A minibinder against a cyanobacterial response regulator

A lysine on one of the target's loops marks this site, with a patch of leucines and isoleucine to one side and a cluster of acidic residues to the other. The target is a response regulator from Cyanophyceae, possibly a single domain of it, and the binder is a helical protein of 93 residues.

Target sequence: MSQQVLLVEDDPNLCYILSLLLQQENTEFVAVTSARNAISHCQISRPDLIILDLELAGDEGFALLEWLDQHPPAKPIPVLIYTACDVEYQERLRLESHFTQVFTKGRISPMEFQERVHQLLAQAS

Starting binder: MSKKDEDDEKFNEFLEELEFLMSRASKLKKELKRNGVSEKTVEKKKEVLEQLKDLMEELKSMDIDDKIRSEVLRAIKSFLEKQEKELEEIKKQ

Co-folded model of the target and the binder:
């Protein structure tokens, strides 16, 4: 049984590159380019992990997080925020919990990020 | 470490750098749209786009599957064309 990662990033070429970077056995990547499409997906299927870029068009990145808070699934879905955006220290503290982690693109190596994705998926199984 | 493992590691490092530069170009575009056109920000974006072009040249000689090379090249080219077109449109406003 494969696990599902929901990738939320508004540039489809970047979505493709991320899927290659994170590709691993028994994992399906579903890429959506907006918070609205991410919410629609979560209403149909529960992903095992969400990877979210906060720099979606407008302020849509936070809209997904707010929706998840308002509609918590029985089993929480871990969220990795993976963004080039400058997240202020106080905002970072508010975002981080055991279900939401913030990584800055280019400060974490591909091996470290891939390993964290693998760890979270292994815990979900 | 086998030759295959070394090639896979090099390609993953390439993909990270590629992803970082693509994300930075997108961030700079969004800054230009939200905060107005700044000569400094335009120059930073041009530098990032040139770095992406350099990565395309590096990719052409990497020892990887031909289909994957072609698909990644197409993605970079499509991304660059879009970013360059959008930069020119932003500068006109």
């Amino acid at each position: 049984m494969s696990q599902q990662v929901l990738l939320v990033e508004d540039d489809p070429n970047l979505c493709y590159i991320l899927s290659l970077l994170l590709q691993q056995e028994n994992t399906e990547f579903v890429a959506v380019t907006s918070a609205r499409n991410a919410i629609s997906h979560c209403q149909i299927s529960r992903p095992d992990l969400i990877i979210l870029d906060l720099e979606l068009a407008g302020d849509e990145g936070f809209a997904l997080l707010e929706w998840l808070d308002q509609h918590p699934p029985a089993k929480p879905i871990p969220v990795l925020i993976y963004t080039a955006c400058d997240v202020e220290y106080q905002e970072r503290l508010r975002l981080e919990s055991h279900f939401t982690q913030v990584f800055t693109k280019g400060r974490i190596s591909p091996m470290e990020f891939q390993e964290r994705v693998h760890q979270l998926l292994a815990q979900a199984s | 470490m086998s030759k295959k493992d070394e090639d896979d590691e090099k390609f993953n490092e390439f993909l990270e750098e590629l992803e970082f530069l693509m994300s930075r170009a997108s961030k700079l575009k969004k800054e230009l749209k939200r905060n107005g056109v700044s000569e400094k920000t335009v120059e930073k974006k041009k530098e990032v786009l040139e770095q992406l072009k350099d990565l395309m040249e590096e990719l052409k000689s990497m020892d990887i599957d031909d289909k994957i090379r072609s698909e990644v090249l197409r993605a970079i080219k499509s991304f660059l064309e879009k970013q360059e077109k959008e930069l020119e449109e932003i500068k006109k406003q």

Every structure and outcome here is a computed prediction, and none comes from an assay.

The binder lays its first helix across the target's L14, I17, L18, L20 and L21, past that lysine, K105, and on toward the acidic D10 and E55. Its third helix meets the target's D11, N13 and Y16. Each candidate is compared with the template, meaning the best design so far. Swaps always belong to the binder, and the residues they touch belong to the target.

The first candidate is E19I/S26K, both on helix 1. E19 lies against the target's L18, hydrogen-bonds to Y82 and forms a salt bridge with K105, while S26 has no steady partner. With the pair applied, predicted binding is maintained. I19 spreads over L14, I17, L18, L21 and Y82, and K26 pairs with the target's E9, D10 and D53. These gains may only offset the lost polar bonds at position 19. The template stays.

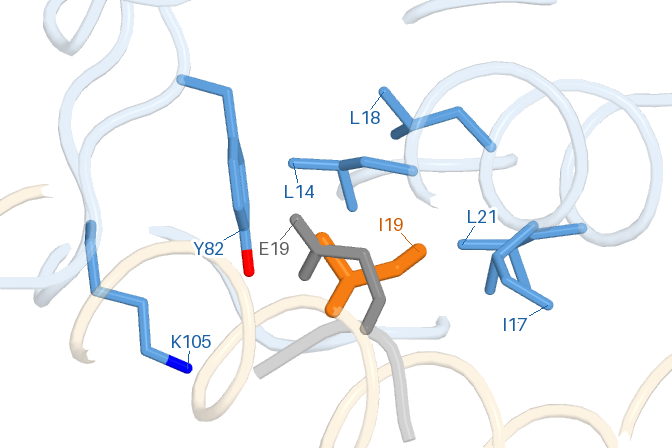
E19I beside the target's L14, I17, L18, L21, Y82 and K105, with the old side chain gray, the new one orange and target residues blue. In every panel, a dashed line is a polar contact in that particular model; the description keeps to bonds found in a majority of the models.

N12I/E19I combines the same swap at 19 with one earlier in the helix, where N12 only grazes the target's L21 and Q114. The modeled complex suggests that binding does not change. I19 again finds the hydrophobic patch, but I12 remains as peripheral as the asparagine. Trading the glutamate's polar bonds for nonpolar contact looks roughly even in this setting.

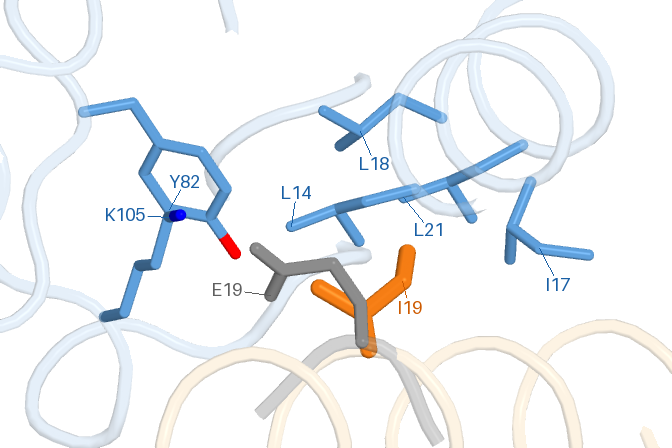
E19I with the target's L14, I17, L18, L21, Y82 and K105.

N12M/S23I replaces the same loosely placed asparagine and a serine that hydrogen-bonds to the target's K105. The prediction is no change in binding. M12 reaches L21, and I23 rests against K105 without the hydrogen bond, so that bond seems dispensable, or at least replaceable.

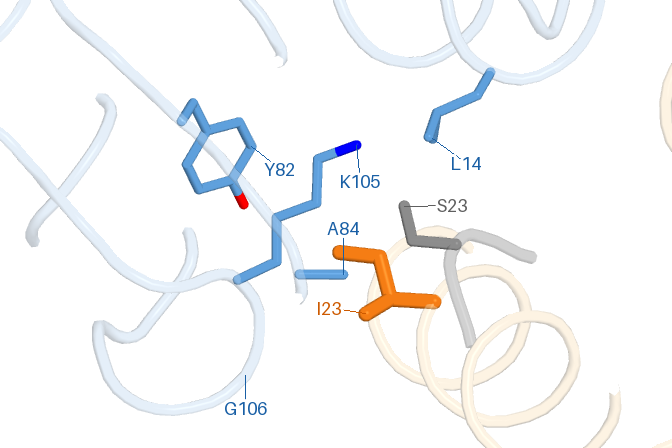
S23I among the target's L14, Y82, A84, K105 and G106.

In N12I/E16D, the asparagine near the target's L21 and Q114 changes along with E16, which lies against P110. This candidate is classed as affinity-enhancing in the model and becomes the template. I12 now settles onto L21 and P110, D16 keeps the P110 contact, and the binder's E19 leaves Y82. Perhaps the shorter acid lets the isoleucine seat itself, as it did not alongside E19I, but neither swap is tested alone.

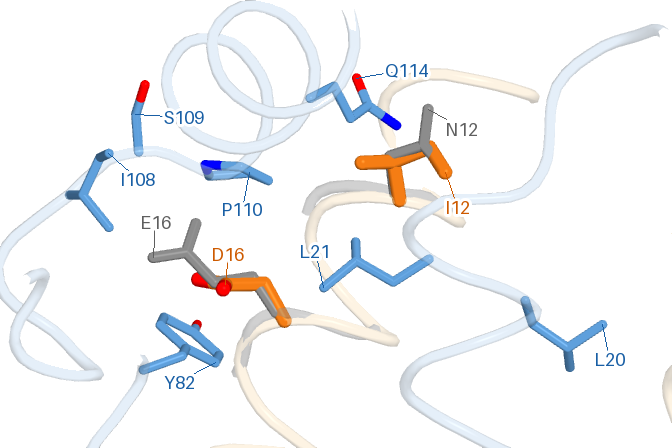
N12I and E16D near the target's L21, P110 and Q114.

E19I/F20V follows. In the new template, E19 lies across the target's L14, I17 and L18 while keeping its salt bridge to K105, and F20 touches K105 and G106. With these swaps applied, predicted binding is enhanced, and both are carried forward. I19 keeps those neighbors, without the salt bridge, and adds L21, while V20 touches just K105. Elsewhere the binder's I12 gains Q114, and its L15 and V72 gain I17. Isoleucine suits such oily surroundings, and the smaller valine may let the helix settle. Since E19I brought no gain in earlier pairings, the benefit probably depends on its neighbors.

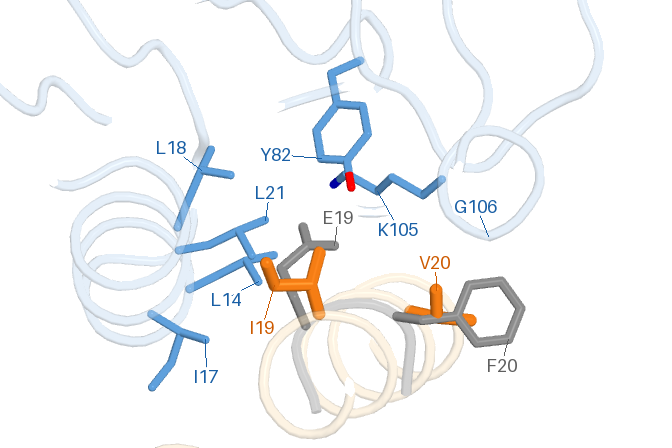
E19I and F20V with the target's L14, I17, L18, L21, K105 and G106.

I12S/V20S puts serine in place of the isoleucine on the target's L21, P110 and Q114 and the valine on K105. The modeled complex suggests much looser binding, so the template stands. S12 has no steady contact, S20 only brushes P110, and the binder's L15 and I19 lose I17 and K105, respectively. Serine is probably too small and polar to cover these surfaces, though the loss cannot be divided between the positions.

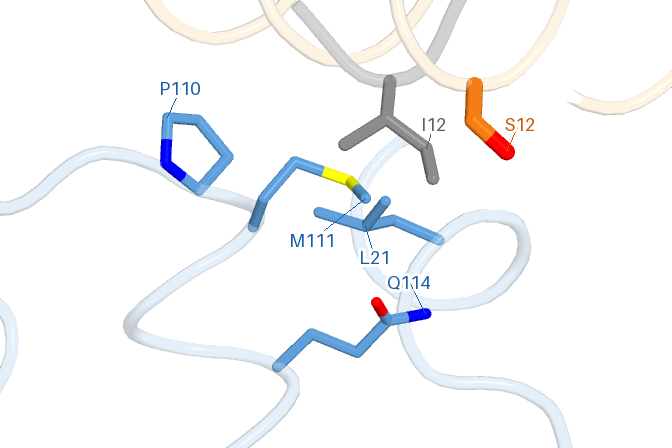
I12S beside the target's L21, P110, M111 and Q114.

I12Q/K30W changes that same isoleucine and K30, which forms a salt bridge with the target's D10 and a hydrogen bond to the backbone of E55. The result is a far worse predicted binder. Q12 only skims L21 and Q114. W30 touches E55 and C85 and hydrogen-bonds to E55, but offers D10 no charge. Lost nonpolar cover at one end and a lost ion pair at the other could each be responsible.

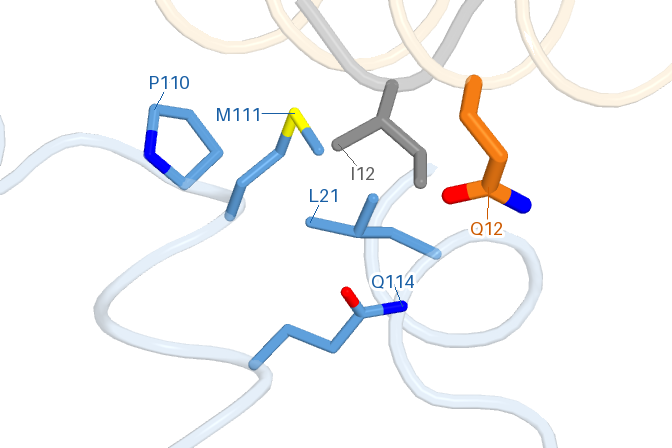
I12Q beside the target's L21, P110, M111 and Q114.

E13D/A75V alters a glutamate at the fringe of the target's P110 and M111 and a helix 3 alanine against N13. The model classes it as affinity-neutral. D13 stays marginal, while V75 extends to Y16 and I17. The gain may be cancelled nearby, where the binder's S78 loses its hydrogen bond to N13 and E71 loses its packing against Y16. I12 also slips off the target's L21.

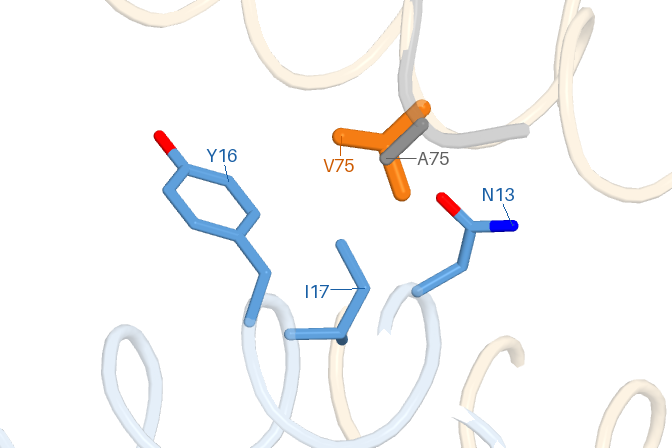
A75V with the target's N13, Y16 and I17.

Next is I12E/S23Q, with I12 starting on the target's L21, P110 and Q114, and S23 bonded to K105. With both applied, predicted binding is greatly reduced. E12 still touches L21 and P110 and even hydrogen-bonds to Q114, while Q23 reaches Y82 and the backbone of A84. However, the binder's I19 and V20 both leave K105, and L15 leaves I17. A charge on a nonpolar surface may be costly, and the longer residue at 23 may displace the helix.

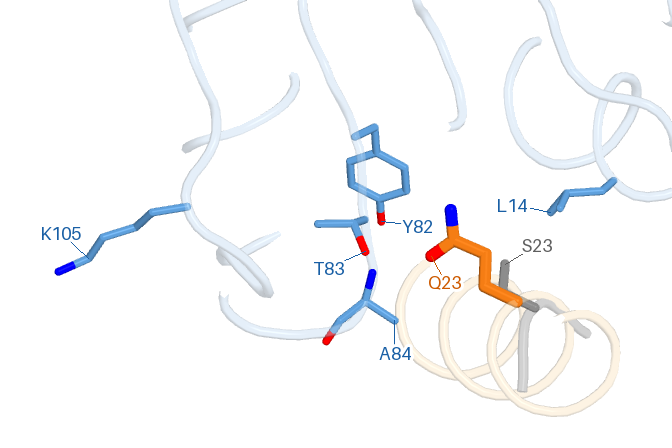
S23Q among the target's L14, Y82, T83, A84 and K105.

K27Q/K82L replaces two binder lysines, K27 against the target's E55 and K82 just within reach of D11. The modeled complex suggests no change in binding. Q27 adds a hydrogen bond to E55, and L82 has no steady partner. Neither lysine forms a salt bridge in the template, which may be why neither is missed.

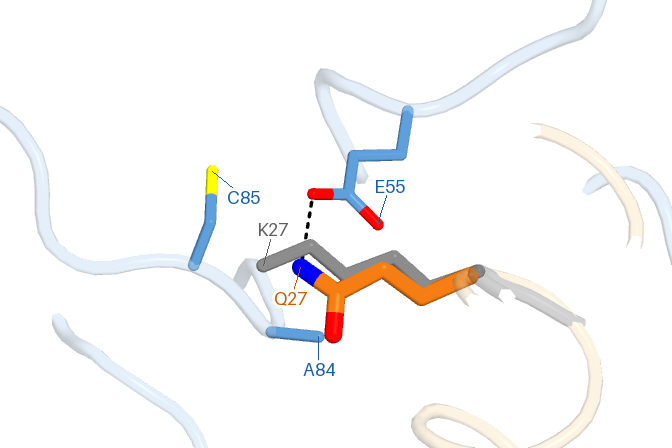
K27Q near the target's E55, A84 and C85.

S23M/F79H changes the serine on the target's K105 and a helix 3 phenylalanine lying over D11 and N13. This gives a worse predicted binder. M23 leaves K105 for L14, Y82, T83 and A84, and H79 hydrogen-bonds to D11 but gives up the ring's packing. The binder's I19 loses K105 and I12 loses L21. As with glutamine, a long side chain at 23 may shift the helix, although the histidine could share the blame.

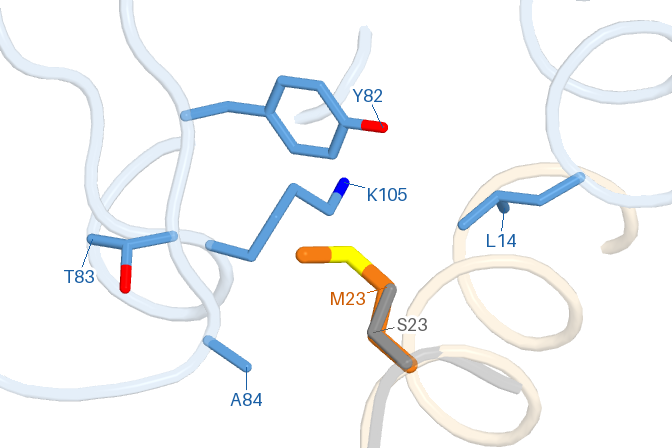
S23M among the target's L14, Y82, T83, A84 and K105.

K27S/E39K shortens the lysine beside the target's E55 and reverses a charge on helix 2 that has no steady target contact. Its predicted class is affinity-neutral. S27 hydrogen-bonds to E55, and K39 stays out of the interface. Position 27 apparently needs neither length nor charge.

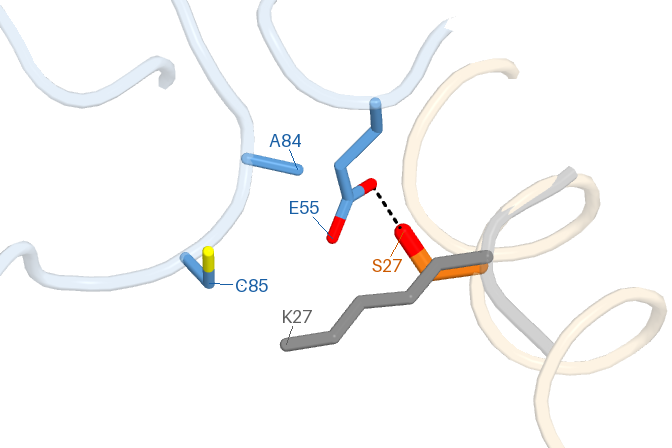
K27S near the target's E55, A84 and C85.

A75V/F79W enlarges two helix 3 residues, both touching the target's N13, with F79 also on D11. With the pair applied, modeled binding is maintained. V75 adds Y16, and W79 hydrogen-bonds to D11 while staying against N13. Meanwhile the binder's M22 and V72 lose I17, and S78 loses its bond to N13. Extra bulk here seems to exchange one contact for another.

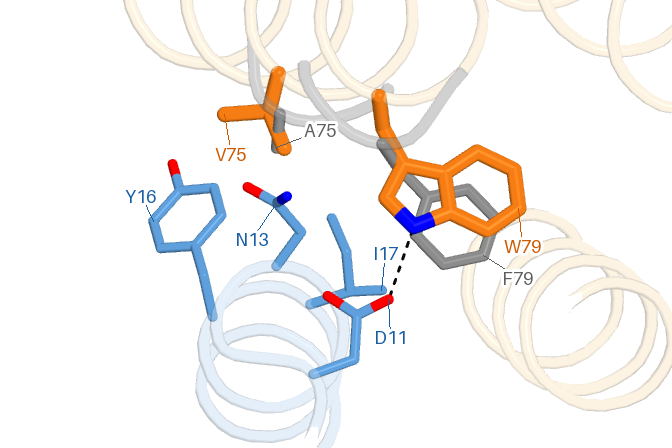
A75V and F79W with the target's D11, N13, Y16 and I17.

L18V/E71R involves the binder's L18, which rests on the target's I17, and E71, which lies against Y16 and hydrogen-bonds to it. The model suggests that binding is unchanged. V18 still reaches I17, and R71 lies along Y16 without the hydrogen bond. Contact with the ring may be all that position 71 needs.

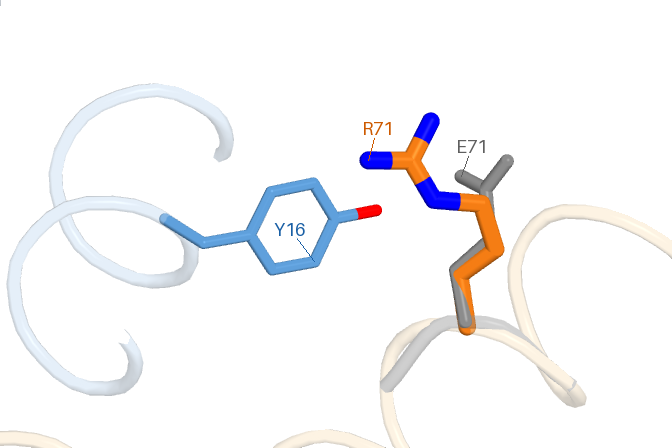
E71R beside the target's Y16.

L15F/K27H changes the leucine nestled among the target's I17, L20 and L21, together with the lysine on E55. The prediction is a far worse binder. F15 keeps L20 and L21 but loses I17, and the binder's I12 loses Q114. H27 hydrogen-bonds to E55 and touches C85. Since position 27 has accepted glutamine and serine, the likelier cause is a flat ring fitting poorly where the branched leucine sat, though this is not isolated.

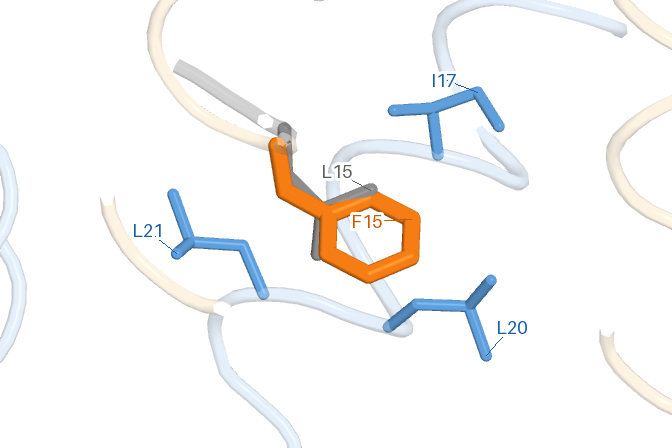
L15F with the target's I17, L20 and L21.

L15R/S23Q takes that leucine from the target's I17, L20 and L21 and the serine from K105. The model classes it as strongly affinity-reducing. R15 retains only L21, and Q23 hydrogen-bonds to Y82 while touching K105. The binder's I12 loses L21 and Q114, and I19 loses K105. Arginine is a poor chemical match for this patch, but S23Q has appeared in another large loss, so either could contribute.

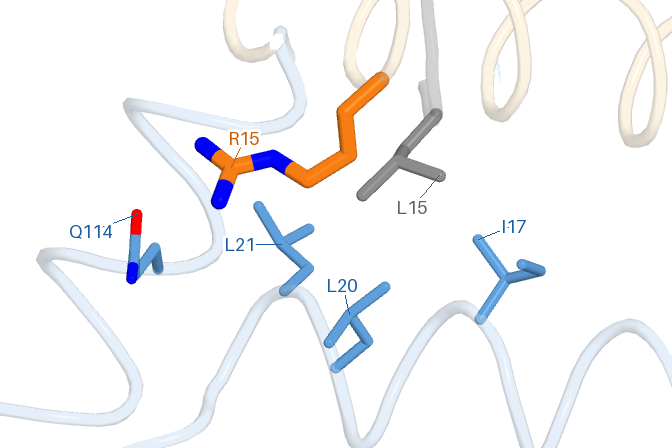
L15R with the target's I17, L20, L21 and Q114.

K10R/E13N changes a binder lysine with no steady partner and the glutamate that brushes the target's P110 and M111. With these applied, predicted binding is maintained. R10 finds no lasting contact and N13 of the binder only grazes P110, as one might expect at the rim.

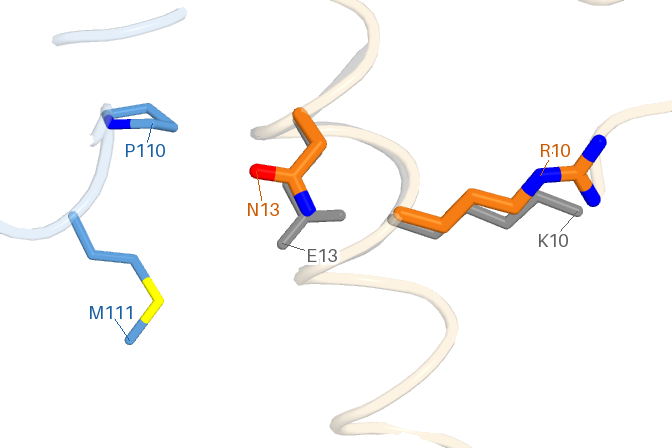
K10R and E13N near the target's P110 and M111.

E71K/A75V changes the glutamate bonded to the target's Y16 and the alanine against N13. The modeled complex suggests no change in binding. K71 stays on Y16 without a hydrogen bond, and V75 covers N13, Y16 and I17. As in every candidate with A75V, the binder's S78 loses its bond to N13, which may cancel the added contact.

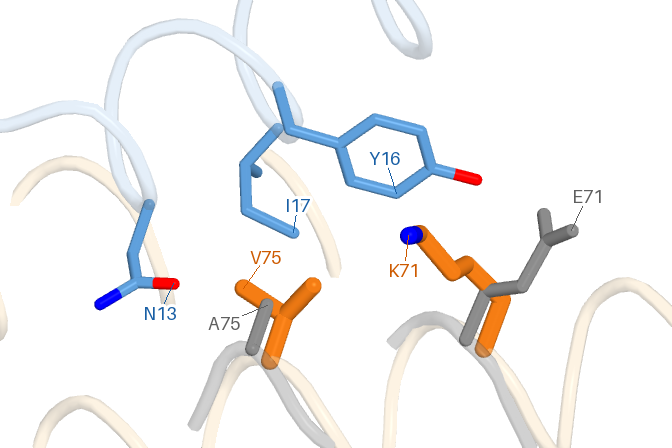
E71K and A75V with the target's N13, Y16 and I17.

The best design overall is therefore N12I/E16D/E19I/F20V. It is predicted to bind far better than the starting design, with a confidently modeled interface.

Final binder: MSKKDEDDEKFIEFLDELIVLMSRASKLKKELKRNGVSEKTVEKKKEVLEQLKDLMEELKSMDIDDKIRSEVLRAIKSFLEKQEKELEEIKKQ

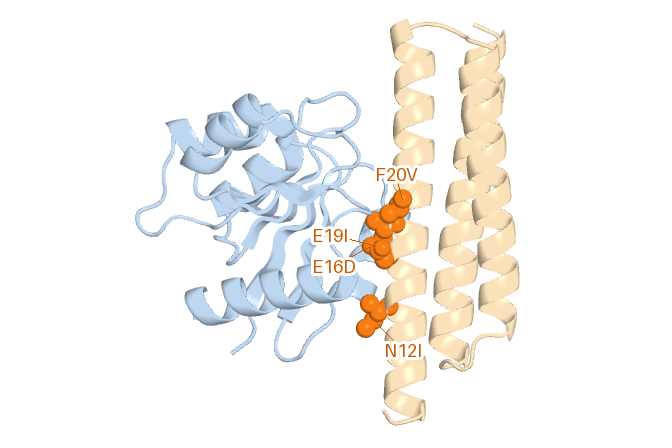
The whole final complex, with the target pale blue, the binder pale orange and the side chains that differ from the start as orange spheres.

For this target, the predictions favor a continuous aliphatic face on the binder's first helix. I12 covers the target's L21 and P110, L15 fits among I17, L20 and L21, and I19 spans L14, I17, L18 and L21, supported by the binder's L18 and M22. Beside them, the best design has a short acid at 16 against P110 and compact residues at 20 and 23 against K105. Its lysine at 30 meets the target's D10 and is prudent to keep. The gains come from pairs of swaps, so these residues are best treated as a set.

Helix 3 adds contacts around the target's D11, N13 and Y16, but extra bulk at 75 or 79 and a reversed charge at 71 bring no predicted gain. Binder positions 10, 13, 39 and 82 look permissive, and 27 accepts glutamine or serine. The predictions argue against putting polar or charged residues in place of I12, a ring or a charge at 15, or a long side chain at 23, and they cast doubt on serine at 20 and tryptophan at 30, though each was tried only with a partner swap. New hydrogen bonds at the edges do not appear to make up for disturbing the hydrophobic center.